Mutations in a nanobody against a halobacterial response regulator

The target was a response regulator from Halobacteria, possibly a single domain of it.

Target sequence: MSSGDLFVIDDNPGDIRFIEEAFSVSELSLTIHTVNTQDEALDLIHQRNEHEDTPRPDVALLDWRLSQTTGKEILDAAKSVTPPLPVVVMSSSKPQVQSENAPISWADQIIEKPTDPEMYVELLRPYLTAQ

Starting nanobody, numbered sequentially along the chain: EVQLVESGGGTVQPGGSLRLSCEVSGTISDILVSGWDRQAPGKQRELVATITSDGSTEYADSVKGRFAISRDKDKNTVYLEMNNLKPEDTAVYYCDVLPEEGGGWVYKRSWGQGTQVTVSS

Predicted structure:
Amino acid sequence: MSSGDLFVIDDNPGDIRFIEEAFSVSELSLTIHTVNTQDEALDLIHQRNEHEDTPRPDVALLDWRLSQTTGKEILDAAKSVTPPLPVVVMSSSKPQVQSENAPISWADQIIEKPTDPEMYVELLRPYLTAQ
Amino acid sequence: EVQLVESGGGTVQPGGSLRLSCEVSGTISDILVSGWDRQAPGKQRELVATITSDGSTEYADSVKGRFAISRDKDKNTVYLEMNNLKPEDTAVYYCDVLPEEGGGWVYKRSWGQGTQVTVSS
Repeated sequence: MSSGDLFVIDDNPGDIRFIEEAFSVSELSLTIHTVNTQDEALDLIHQRNEHEDTPRPDVALLDWRLSQTTGKEILDAAKSVTPPLPVVVMSSSKPQVQSENAPISWADQIIEKPTDPEMYVELLRPYLTAQ
Repeated sequence: EVQLVESGGGTVQPGGSLRLSCEVSGTISDILVSGWDRQAPGKQRELVATITSDGSTEYADSVKGRFAISRDKDKNTVYLEMNNLKPEDTAVYYCDVLPEEGGGWVYKRSWGQGTQVTVSS
């Protein structure tokens, strides 16, 4: 049985509940850390303030909308830690090519938010079971 | 299922030039972005240059003005022109792409095996 730490950066309670339910019925044993602001996300990545004792996440899910406004700082922080934190960006629609600071330059994956909760588990399993 | 083959690496003196090529093959659908990363000994992999499907380019600050990324859509090949090379450019250079995978709405980054670039006096 594997265990891991999943970092969710999203301010939509529906998204968060959907993800939590998807993993609650899965075979994976993990802790889900949710944040909805840039400052808290940076604190968690750097293990400071309220997150000083929080385990370092194995992978982060970053909402596309937040990635457009705060994503570069979060992505830079994720790459600056050791080991680097993989980031998967999730979007409600198919991503479009945009100007220079789009997360497509930095993210390990970009996914459409699944309507089937099992898809979150299958997409993230490789990150959460690597030893 | 995408395959990436890099070539064009080698050893050059400071101030020299190299042209890297990355041939992309296999089941190719939408490729949202292509790029080059590098990893120097004892350092983390870093993004060097990217080119989007619409032709927009981005570069790491350390290579701006010296490197140029381009793409040949007919040959599914991505190029990196490297000019005025410096010892700190020494690294293994990896081609990467962000293709649509599985016929679904997932874009998953893939990397090649890498090609060595060495800049030594």

All structures and binding changes below were predicted by computer rather than measured in the lab.

1. The first mutant combined D54R and R109W. In CDR2, Asp54 had rested against target Val97. In CDR3, Arg109 had hydrogen-bonded to the backbone of target Ile104, Ala107 and Asp108. The pair was predicted to bind far more loosely than the incumbent, here the starting design. No reliable pose emerged. Tryptophan lacks arginine's charge and array of hydrogen-bond donors, but either mutation could have been responsible.

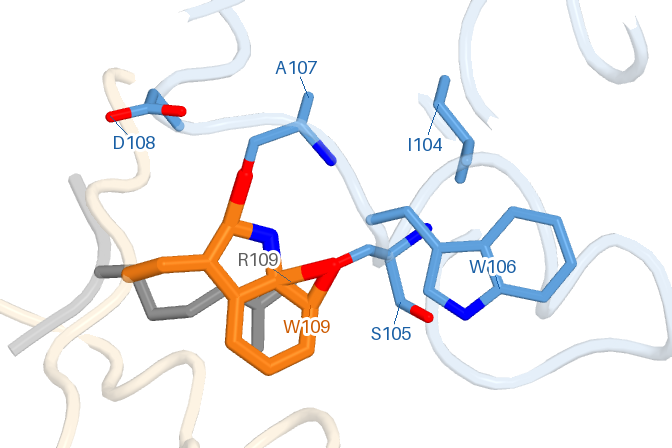
R109W near target Ile104, Ala107 and Asp108, with the old side chain gray, the new one orange and target residues blue. Throughout, dashed lines are the polar contacts of just the one model drawn; a bond that most other predictions lack is treated as absent in the text.

2. D54Y and E58W altered CDR2, where Asp54 had met target Val97 and Glu58 had grazed target Ser99. With these mutations, the nanobody likely ranked below the incumbent as a binder. Its placement was uncertain, so contacts offered no explanation.

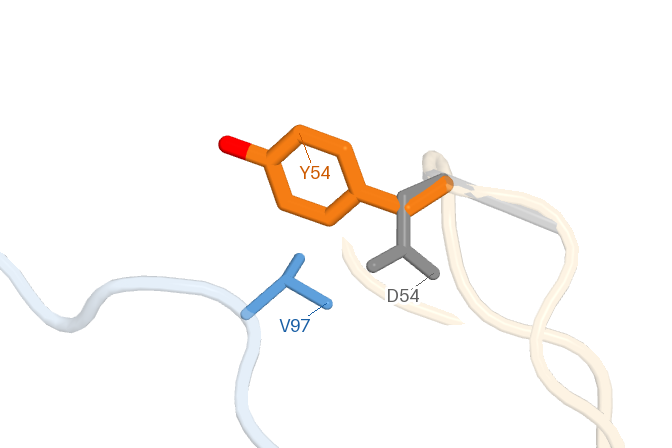
D54Y near target Val97, with the mutant laid onto the incumbent's pose.

3. R109I replaced only the arginine that had bonded to the target backbone at Ile104, Ala107 and Asp108. Its predicted binding was judged far worse than the incumbent's, and the model could not place it confidently. Backbone carbonyls need hydrogen-bond donors, and an isoleucine side chain has none, which probably explained the loss.

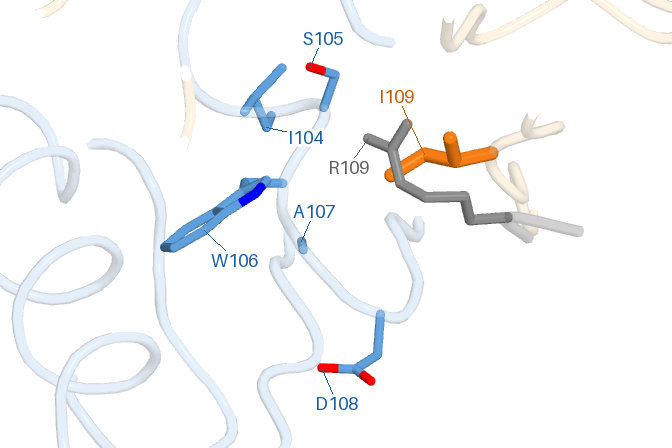
R109I beside target Ile104 through Asp108.

4. L32Y changed a CDR1 leucine that had packed against target Pro95, Val97 and Ile104. Relative to the incumbent, it seemed to leave predicted complex formation about unchanged, and it was not kept. Tyr32 retained that packing and hydrogen-bonded to the backbone of target Pro95 and Val97, while binder Tyr107 lost touch with Pro95. Gains and losses may have cancelled.

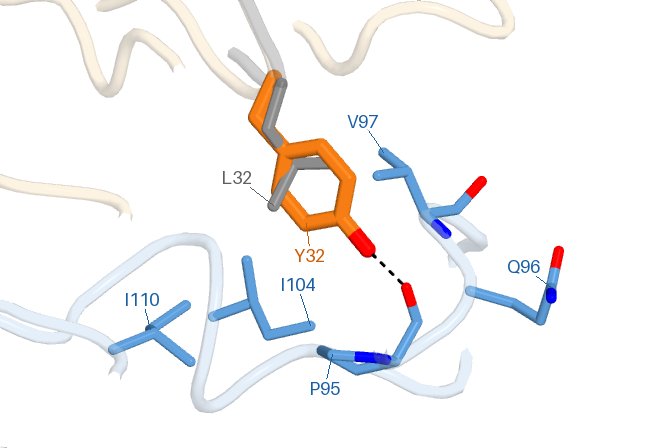
L32Y among target Pro95, Val97 and Ile104.

5. V106F enlarged a CDR3 valine that had lain against Ile111 in a target strand. The mutant was predicted to bind more loosely than the incumbent. Phe106 also reached target Gln109, but binder Trp105 lost its backbone hydrogen bond to target Glu112, and binder Leu32 and Asp54 left target Pro95 and Val97, respectively. The ring may have disturbed the pairing of CDR3 with the strand.

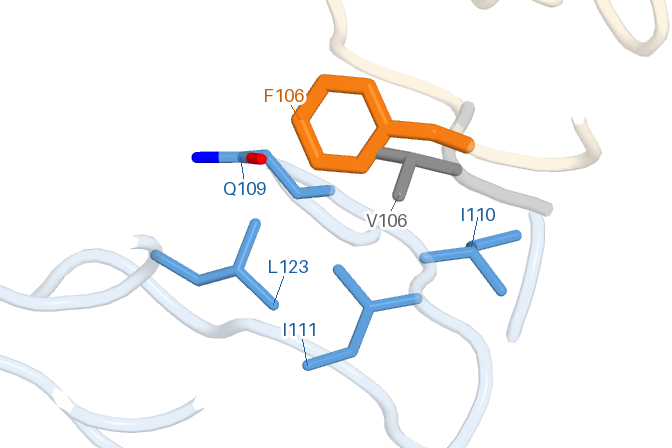
V106F beside target Gln109, Ile110 and Ile111.

6. L98I moved the branch point of a CDR3 side chain that had packed against target Ile110. With it, the nanobody likely ranked above the incumbent as a binder, and this mutant became the new incumbent. Ile98 met target Ile104 instead. Binder Trp105 gained target Pro114, Val106 gained target Gln109, and Tyr107 hydrogen-bonded to target Glu112, although Leu32 and Asp54 lost target Pro95 and Val97, respectively. Isoleucine suits an extended backbone and may have seated CDR3 better along the strand.

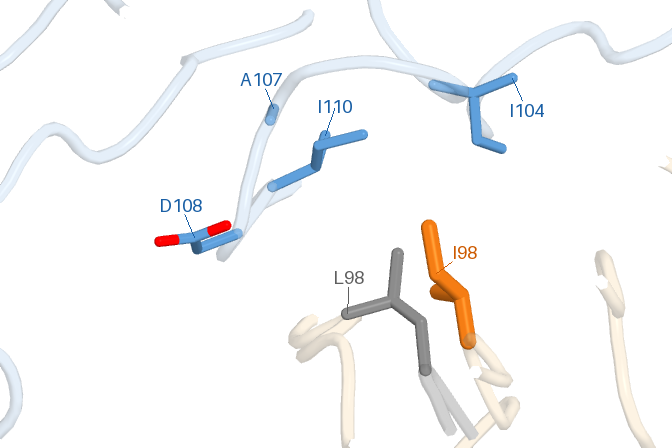
L98I near target Ile104 and Ile110.

7. L32Y was next paired with Y107P. Leu32 had touched target Val97 and Ile104. Tyr107 had packed against target Pro95, Ile110 and Glu112, hydrogen-bonding to Glu112 and, backbone to backbone, to Ile110. Predicted binding was judged far worse than the incumbent's, with no trustworthy pose. Because L32Y alone had been neutral on the starting design, proline was the likelier cause: it removes both the ring's contacts and the backbone NH used in strand pairing.

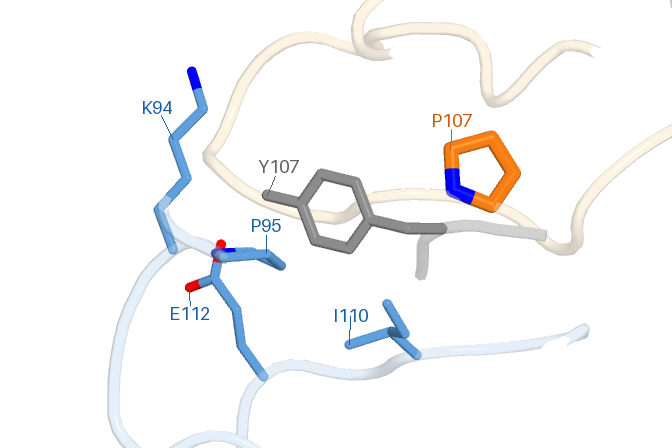
Y107P near target Pro95, Ile110 and Glu112, with the mutant laid onto the incumbent's pose.

8. T52E and E58R changed the charges of CDR2. Thr52 had packed against target Val97, and Glu58 had only brushed target Glu100. Relative to the incumbent, the pair was predicted to strongly disfavor complex formation. No dependable pose resulted. A charge beside the nonpolar valine might have been costly, but the two effects could not be separated.

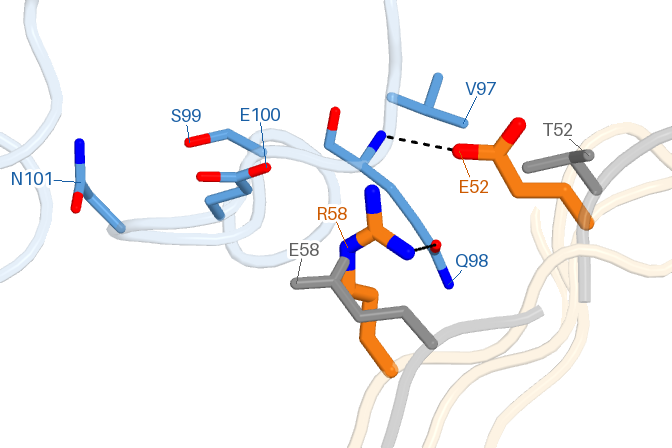
E58R and T52E beside target Val97 through Asn101.

9. W105G and Y107D replaced two CDR3 aromatics. Trp105 had covered target Ile111, Pro114 and Met119 and paired its backbone with Glu112, while Tyr107 had lain against target Pro95, Ile110 and Glu112. The mutant was predicted to bind far more loosely than the incumbent and had no confident placement. Much nonpolar packing was probably lost, and Asp107 might also have repelled target Glu112.

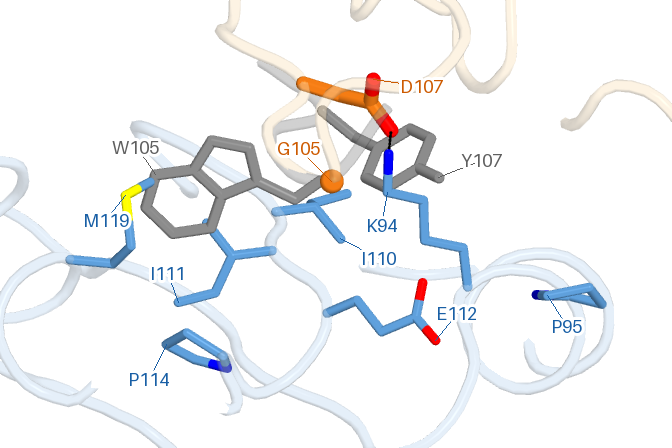
Y107D and W105G near target Pro95, Ile110, Ile111, Glu112, Pro114 and Met119.

10. L32M came with T50Y in CDR2. Leu32 had contacted target Val97 and Ile104, and Thr50 had lightly touched target Ser105. With both mutations, the nanobody likely ranked far below the incumbent as a binder. The model settled on no pose. Tyrosine may have been too bulky at position 50, though it was not tested alone.

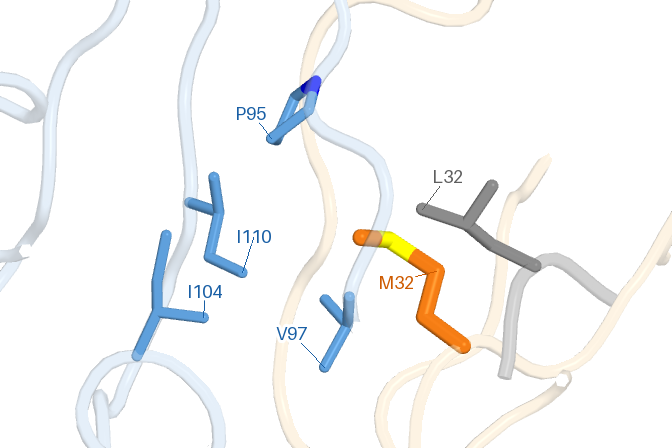
L32M near target Pro95, Val97 and Ile104.

11. I98D put a carboxylate in place of the isoleucine that had packed against target Ile104. Its predicted binding was judged far worse than the incumbent's, and its pose was unreliable. Leucine and isoleucine had both met target isoleucines here, so the cost of burying a charge was a plausible reason.

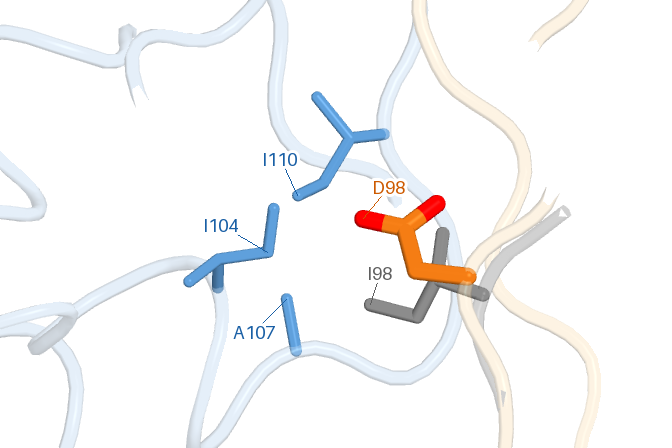
I98D near target Ile104, Ala107 and Ile110, with the mutant laid onto the incumbent's pose.

12. L32Q and Y107L changed the leucine on target Val97 and Ile104 and the tyrosine on target Pro95, Ile110 and Glu112. Relative to the incumbent, they were predicted to strongly disfavor complex formation. The pose shifted. Gln32 hydrogen-bonded to the backbone of target Pro95 and Val97 but gave up leucine's packing. Leu107 kept target Pro95 and Ile110 but lost Glu112, and binder Trp105 left target Pro114. The new polar bonds apparently did not repay these losses.

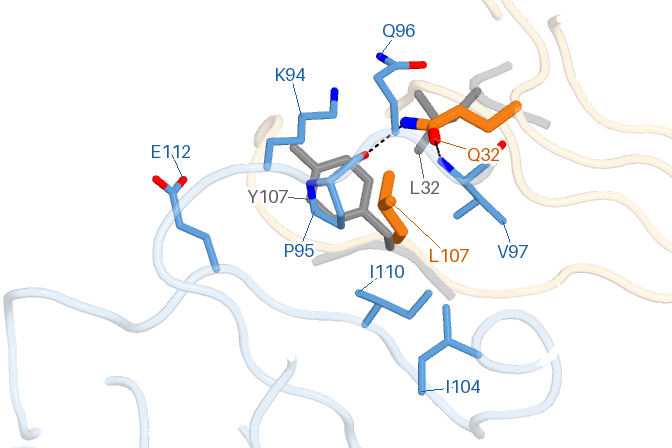
Y107L and L32Q near target Pro95, Val97, Ile104, Ile110 and Glu112.

13. S29I and E100Q came together. Ser29 in CDR1 had made no steady contact, while binder Glu100 in CDR3 had formed a salt bridge with target Lys94. The mutant was predicted to bind far more tightly than the incumbent, and both mutations were carried forward. Ile29 also lacked steady contacts, and Gln100 hydrogen-bonded to the backbone of target Pro95. Binder Leu32, Val33 and Arg109 left target Ile104, with Leu32 gaining target Pro95 and Val33 gaining target Val97 and Ser105. Glutamine's amide can donate a hydrogen bond that glutamate cannot, and shedding a negative charge may have suited this acidic target. An indirect contribution from Ile29 remained possible.

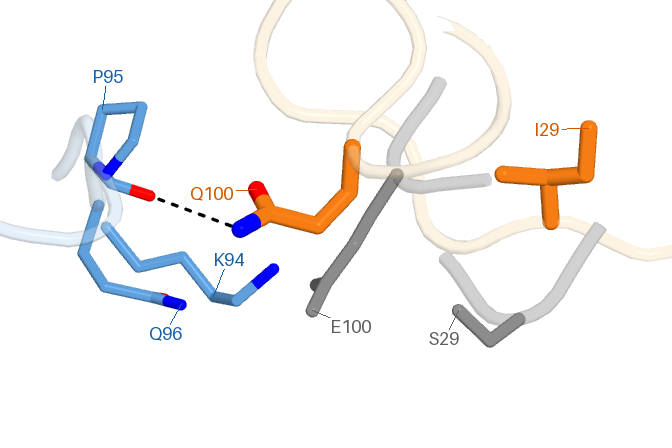
E100Q and S29I with target Lys94, Pro95 and Gln96, the old binder laid onto the new pose.

14. L32P and E58F were tried next. Leu32 had rested on target Pro95, and Glu58 by now lay against target Lys72, Ala102, Pro103 and Trp106. With this pair, the nanobody likely ranked far below the incumbent as a binder. No convincing pose was found. Proline might have distorted CDR1, or phenylalanine might have crowded the target helices.

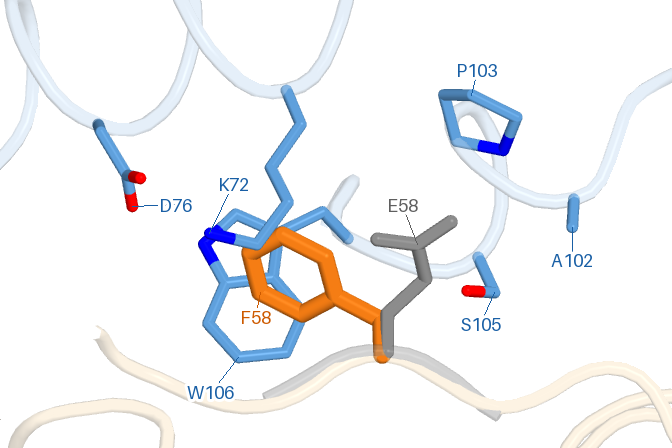
E58F near target Lys72, Ala102, Pro103 and Trp106, with the mutant laid onto the incumbent's pose.

15. V33Y and Q100M replaced the CDR1 valine on target Val97 and Ser105 and the glutamine bonded to the backbone of target Pro95. Predicted binding was judged far worse than the incumbent's. Tyr33 kept only Ser105, and Met100 made no steady contact. Binder Thr50 lost target Ser105, and framework Gln44 lost target Pro84. Both the added bulk and the missing amide could have contributed.

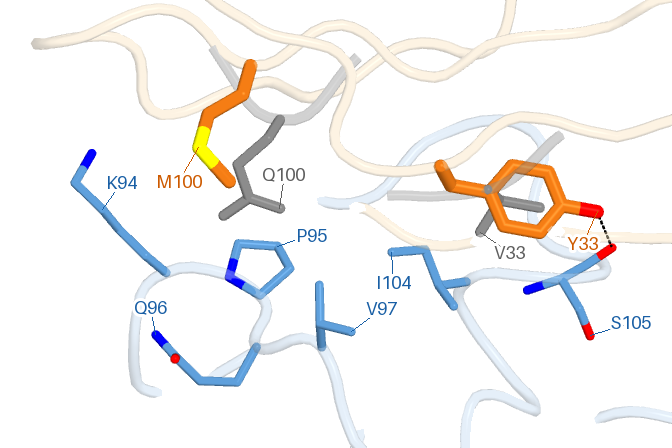
V33Y and Q100M near target Pro95, Val97 and Ser105.

16. E58M was combined with R109H. Glu58 had packed against target Lys72, Ala102, Pro103 and Trp106. Arg109 had bonded to the backbone of target Ser105, Ala107 and Asp108 and formed a salt bridge with Asp108. Relative to the incumbent, the pair was predicted to strongly disfavor complex formation, leaving no reliable pose. Histidine is shorter and mostly uncharged, so the result fitted a need for arginine, although E58M may have shared the blame.

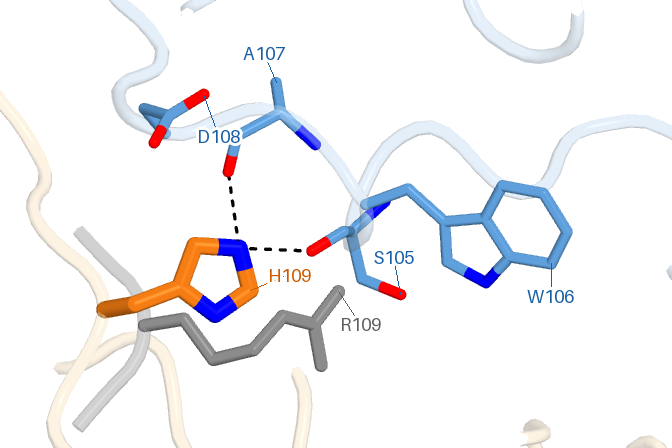
R109H beside target Ser105 through Asp108.

The best design overall was mutant 13, carrying S29I, L98I and E100Q. It had a confidently modelled interface and was predicted to bind far better than the start.

Final sequence: EVQLVESGGGTVQPGGSLRLSCEVSGTIIDILVSGWDRQAPGKQRELVATITSDGSTEYADSVKGRFAISRDKDKNTVYLEMNNLKPEDTAVYYCDVIPQEGGGWVYKRSWGQGTQVTVSS

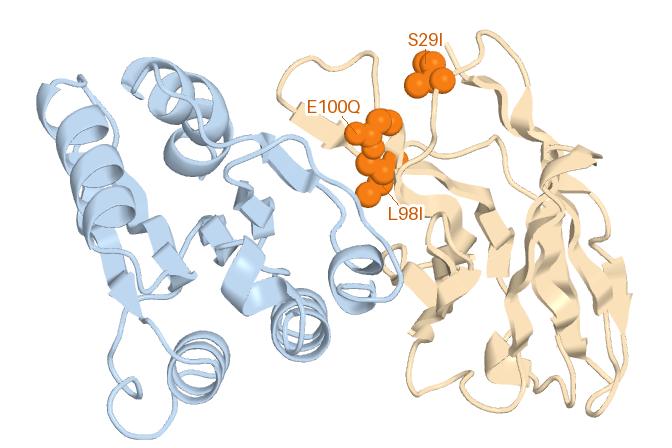
The final complex, with the target pale blue, the binder pale orange and side chains differing from the start as orange spheres.

The predictions favored a CDR3 paired with the target strand from Gln109 to Glu112. On the binder, that meant a large aromatic at 105 against target Ile111, Pro114, Met119 and Leu123, a compact valine at 106, and tyrosine at 107 to pack and bond to target Glu112. Arginine at 109 supplied donors for the target backbone and a charge for Asp108. Position 98 favored isoleucine, and glutamine at 100 did well alongside Ile29.

Binder Leu32 and Val33 provided nonpolar cover for target Pro95 and Val97, and tyrosine was tolerated at 32 in the starting design. In CDR2, Thr50, Thr52, Asp54 and Glu58 lined the target from Val97 to Trp106, helped by framework Leu47 and Ala60 on Trp106. The predictions argued against replacing Arg109, placing a negative charge at 98 or enlarging Val106 to phenylalanine. On the weaker evidence of paired mutations, they also disfavored prolines at 32 or 107, removal of the CDR3 aromatics, and bulkier residues at 33 or in CDR2.